The target was a DEK-C domain-containing protein from the plant order Sapindales, possibly just one domain of it. Its site was a mostly helical surface of leucines and valines mixed with polar and charged side chains. Every structure and outcome here was computed, not measured.

Target sequence: MEVEIDKKTKREIKKTVKKILKGCSLNTMTEKSVREKASAELDLDIDLNDASYKAIVSECVEEFLVKAKAESEEKRAQLQRPTTT

Starting minibinder, 64 residues: SSRKERLIKTLEELIKIAKEQGNPEAVKIFRNILRIVLSMPEDEEAEEEAESRIKFAIIWYLLN

Backbone model:
Amino acid sequence: MEVEIDKKTKREIKKTVKKILKGCSLNTMTEKSVREKASAELDLDIDLNDASYKAIVSECVEEFLVKAKAESEEKRAQLQRPTTT
Amino acid sequence: SSRKERLIKTLEELIKIAKEQGNPEAVKIFRNILRIVLSMPEDEEAEEEAESRIKFAIIWYLLN
């Protein structure tokens, strides 16, 4: 509410986080490590514990989780369907 | 039940699911996180980090 991350920077953060989530070993990561990588890539001068920054990254991770659930369910449905000729 | 206890129960369920699906790599990953959770302090920062680690492991599991 007080100091907010501007729209351009927020857009760049979201874009970068999506890249990180697709390209990194997810089983070794946390949301904090995603913020660290995004800050390094974008050369951000934002406190890693900044509430607005944490919220942006958390939202991106939640969206990624939702997509992963949908992909997993579609994959299982395809594998369970009989493919007889 | 405390946040730590809920995280432990979640991990135990995930381990059970991974065993039933015959995924020993996932079992190993979830057990490693469980070990971390069992030894961590019960403070907000530690619990937040553990919860985030679990979330990412679930995403990894769903995609692999």

The first design made two replacements in the binder's third helix, R53L and F56Y. R53 had rested on target T30, and F56 had sat among target L21, L26, M29, T30, E31, V34 and V61. The pair was predicted to leave the binder holding the target far less tightly than the start. No reliable pose emerged. A tyrosine hydroxyl may be hard to bury there, but neither change was isolated.

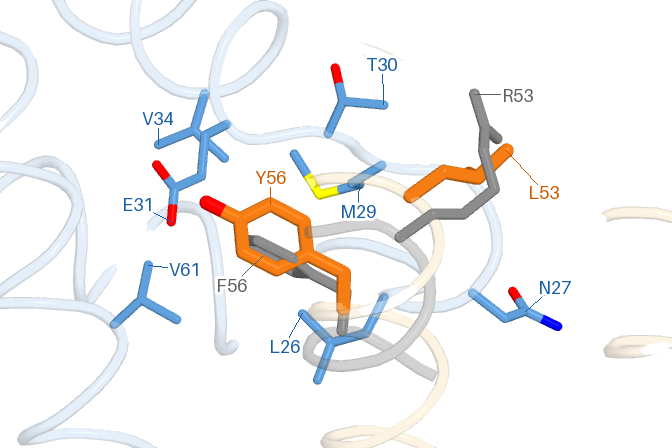
Binder F56Y and R53L near target L26, M29 and T30, with old side chains gray, new ones orange and target residues blue. Here and below, any dashes link polar atoms that lie close in one sampled model; the text counts only contacts that most of the models share.

The next design combined I29V, in the second helix where isoleucine touched target N27, with F56N at the same phenylalanine. Against the running best, still the start, predicted binding was much weaker. The binder could not be placed with confidence, plausibly because a small amide is a poor substitute for a ring among nonpolar side chains.

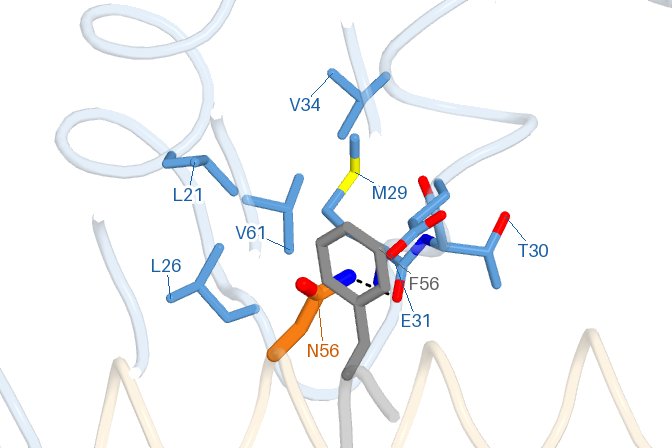
Binder F56N among target L21, L26, M29 and V61.

E42D changed a loop residue with no lasting target contact, while I59V shortened a third-helix side chain lying against target F64 and L65. Under these replacements, computed affinity moved upward, and this became the running best. V59 kept only L65, and D42 stayed clear. Binder F56 traded target V34 for L65, and the backbone of binder L62 hydrogen-bonded to target S72, although binder K55 lost its salt bridges to target E31 and E62. The smaller valine may have let the helix settle differently, but the credit belongs to the pair.

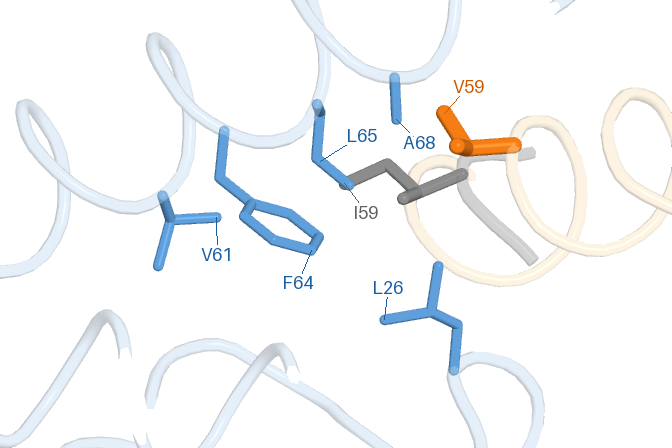
Binder I59V beside target L26, F64, L65 and A68.

On that background came E45R, at a third-helix glutamate that grazed target N49, and F56K, at the ring now also touching target L65. The variant was expected to be far less able to bind. It had no dependable pose, and burying a lysine charge seemed the likelier difficulty.

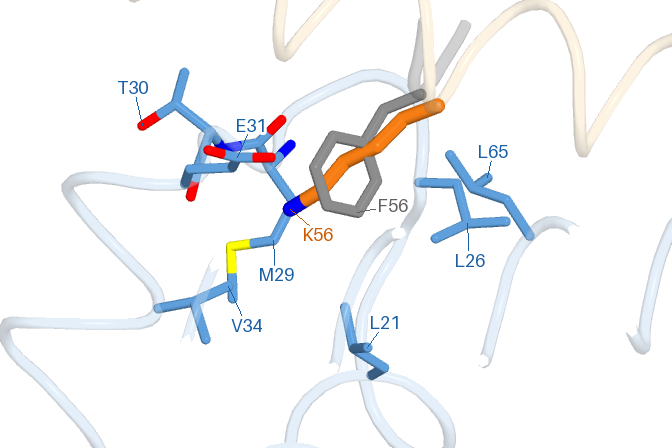
Binder F56K among target L21, L26, M29 and L65.

E48D shortened a glutamate salt-bridged to target K54, and L62A trimmed a leucine lying on target K69, both in the third helix. Together they were predicted to leave binding about as tight, and neither was kept. D48 lost the bridge, while A62 gave up K69 but made backbone hydrogen bonds to target S72 and R76. The changes may have offset one another, or the lost contacts were worth little.

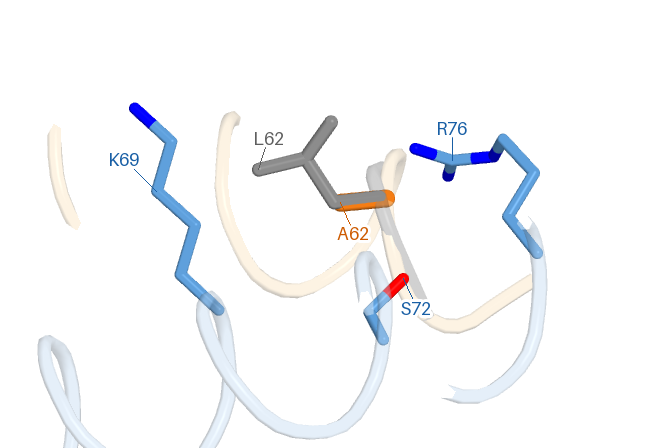
Binder L62A near target K69, S72 and R76.

Next were Q21E, at a first-helix position without steady contact, and L63Q, at a third-helix leucine touching target A68. Compared with the running best, modelled binding was stronger, and both were carried forward. E21 formed a salt bridge with target R76, and Q63 only brushed target L26, A68 and S72. Binder V59 gained target L26 and A68, and the backbone of binder Y61 bonded to R76 as that of L62 released S72. Charge pairing and closer seating of the valine could both have helped.

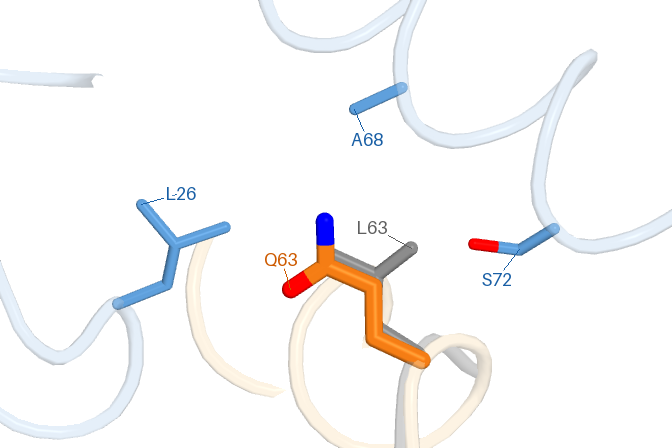
Binder L63Q near target L26, A68 and S72.

E49Q and S52A altered adjacent turns of the third helix. E49 had hydrogen-bonded to target T30 and leaned on K32, and S52 had touched target T30 and E31, bonding to the latter's backbone. With these replacements, predicted affinity fell steeply. Q49 made no steady contact, A52 merely touched E31, and binder E48 and R53 lost their holds on target K54 and T30. The carboxylate and hydroxyl probably helped position this stretch of helix.

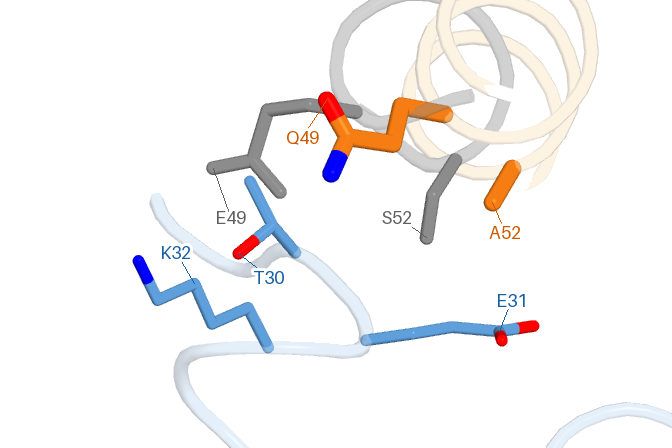
Binder S52A and E49Q facing target T30, E31 and K32.

N64Q lengthened the binder's terminal residue, which had only skimmed target R76. This variant was predicted to be better able to bind, and it became the running best. Q64 skimmed R76 just as lightly, so the contacts did not explain the gain.

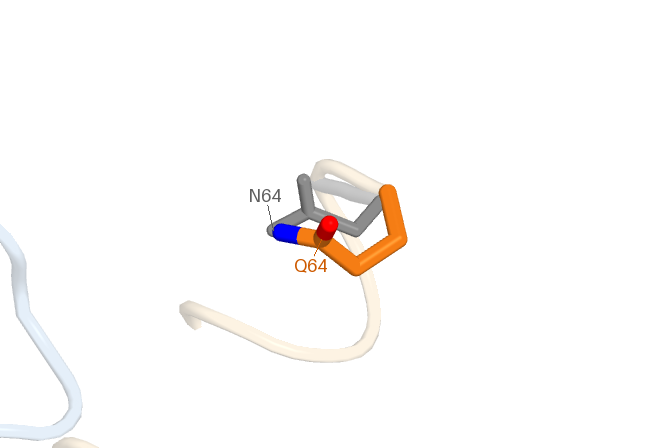
Binder N64Q, with no target residue close enough to draw.

F56K was then paired with L62S. F56 still sat between target L26, V61 and their neighbors, and L62 lay along target K69 and R76, its backbone bonded to R76. The prediction was for far looser binding. No trustworthy pose was found, as with the earlier lysine at 56, which pointed to the shared replacement without clearing the serine.

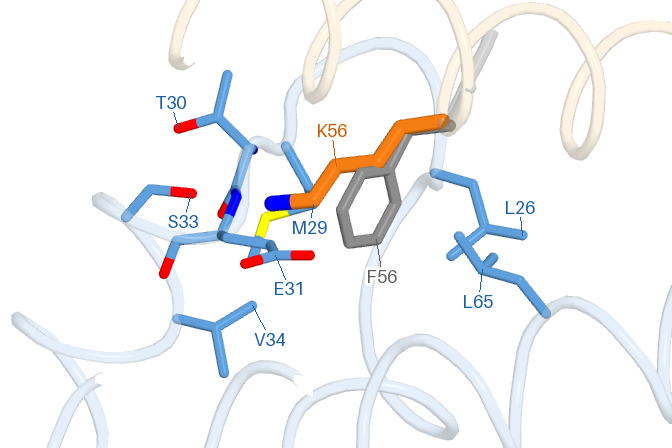
Binder F56K, laid onto the earlier design's pose, near target L26, M29, V34 and L65.

K55R changed a third-helix lysine that by now only grazed target L65. Set against the running best, computed binding was roughly equivalent, and the lysine stayed. R55 made a salt bridge with target E31, but such a pair may do little more than repay the cost of displacing water.

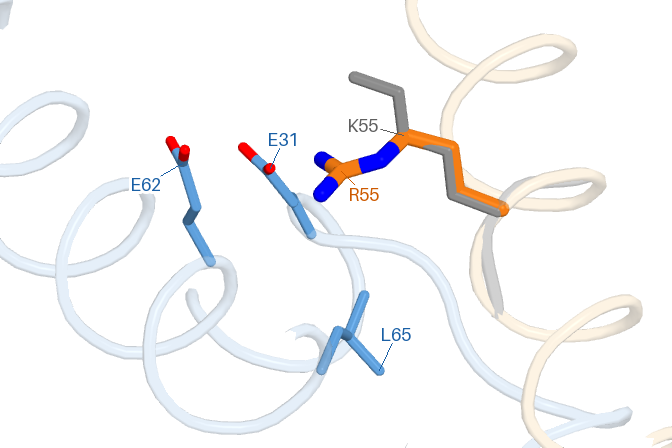
Binder K55R near target E31, E62 and L65.

E45K reversed a charge now paired with target K32, and V59S replaced the valine nestled against target L26, L65 and A68. Under this pair, modelled affinity moved sharply downward. K45 found no steady partner, S59 scarcely reached L26 and L65, and binder E49 lost target T30 and K32. Repulsion from K32 and the loss of nonpolar packing were both plausible causes.

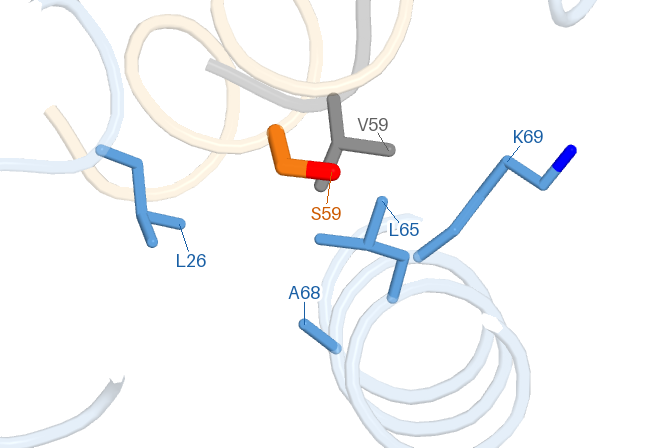
Binder V59S beside target L26, L65, A68 and K69.

Another design joined K55R, at the lysine skimming target L65, to F56L, at the ring reaching from target L21 to L65. It was expected to be much less able to bind. R55 bridged to target E31 and E62, but L56 no longer touched target L21, E31 or L65, and binder E45 and E49 let go of target K32 and T30 respectively. Since K55R alone had been neutral, the leucine was probably responsible, being nonpolar but lacking the ring's size and shape.

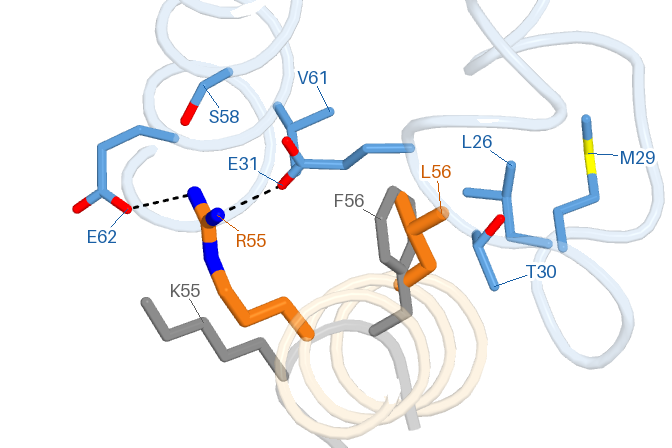
Binder F56L and K55R near target L26, M29, E31, V61 and E62.

D42E restored the original loop residue at a position still without steady contact, and R53I replaced the arginine resting on target T30. Relative to the running best, predicted binding was far weaker. E42 stayed clear and I53 still touched T30, although the bridge from binder E45 to target K32 disappeared. Those modest changes did not readily explain so large a drop.

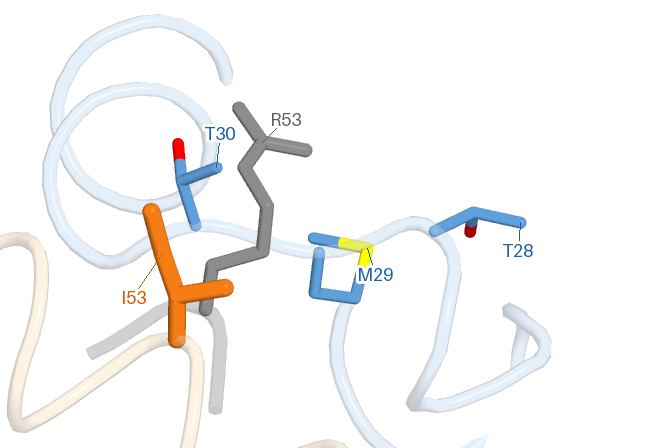
Binder R53I beside target T28, M29 and T30.

E49S and S52M changed the residues hydrogen-bonded to target T30 and the E31 backbone. With both in place, computed affinity dropped a long way. S49 lost contact, and M52 lay on target E31 and V61 without the hydrogen bond. Binder R53 moved from target T30 to the N27 backbone and binder K55 bridged to target E62, but binder E45 lost target K32. Methionine may have been too bulky for the close approach that serine allowed.

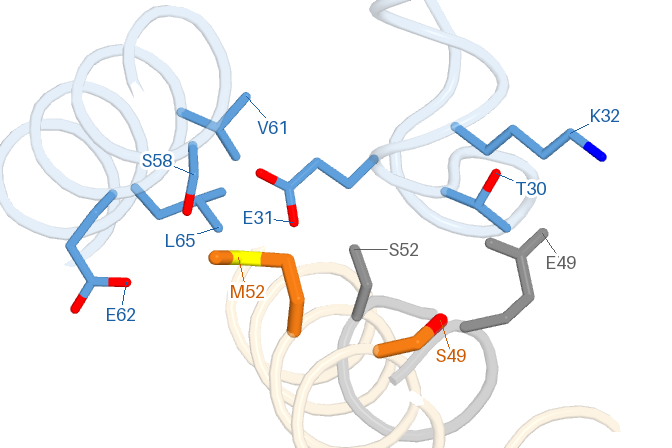
Binder S52M and E49S near target T30, E31, K32 and V61.

I29Y and K55F put aromatic rings where isoleucine had touched target N27 and lysine had brushed target L65. They were predicted to leave the binder attached much less tightly. Y29 kept N27, and F55 settled on target L65 and V66, yet binder E45 and E49 again lost their links to target K32 and T30. The added nonpolar contact perhaps came at the expense of that polar patch.

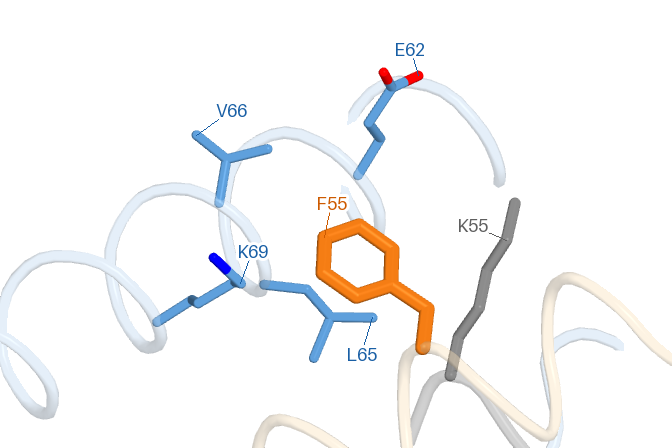
Binder K55F near target E62, L65, V66 and K69.

S52N enlarged the serine bonded to the target's E31 backbone, and K55I replaced the lysine beside target L65. Measured against the running best only by prediction, binding was far weaker. N52 kept the hydrogen bond and I55 met target E31, V61 and L65, but the binder shifted, and the same links from its E45 and E49 broke. Keeping the backbone bond was apparently not enough once the helix sat differently.

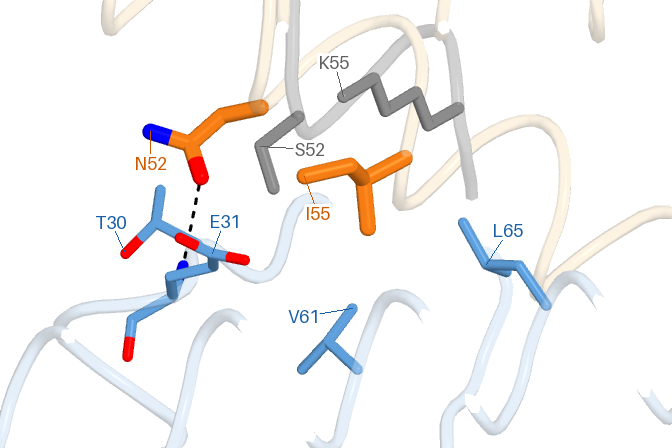
Binder S52N and K55I facing target T30, E31, V61 and L65.

F56R, on its own, replaced the ring surrounded by target L21, L26, M29, T30, E31, V61 and L65. Under it, predicted affinity fell greatly. No credible pose remained, and here the loss could be assigned to position 56, probably because a charged group did not suit its largely nonpolar surroundings.

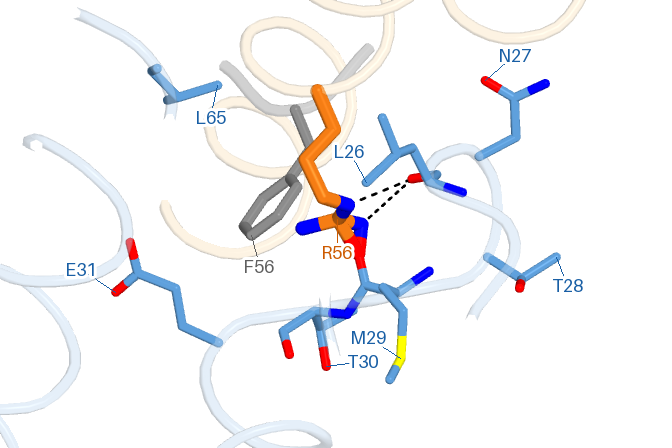
Binder F56R near target L26, M29, T30, E31 and L65.

The best design overall was the one completed by N64Q, which also carried Q21E, E42D, I59V and L63Q. It was predicted to bind far better than the start, with a confidently modelled interface.

Its sequence: SSRKERLIKTLEELIKIAKEEGNPEAVKIFRNILRIVLSMPDDEEAEEEAESRIKFAIVWYLQQ

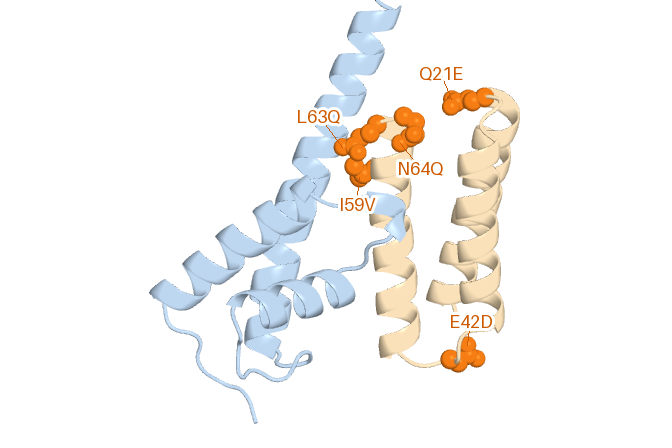
The whole final complex, with the target pale blue, the binder pale orange and side chains that differ from the start as orange spheres.

For this target, the predictions favored a helix that placed phenylalanine at binder position 56 among target L21, L26, M29, V61 and L65, backed by a compact nonpolar residue at 59. Binder W60, never varied, lay on target L26 and N27. They also favored binder glutamates at 45 and 49 facing target K32 and T30, a small serine at 52 bonding to the target's E31 backbone, and arginine at 53, although that evidence came from paired replacements. The binder's C-terminal end, near target R76, accepted glutamines at 63 and 64, and position 55 took lysine or arginine. The predictions argued against polar, charged or smaller residues at 56, and against gaining contacts elsewhere while losing those around target T30 to K32.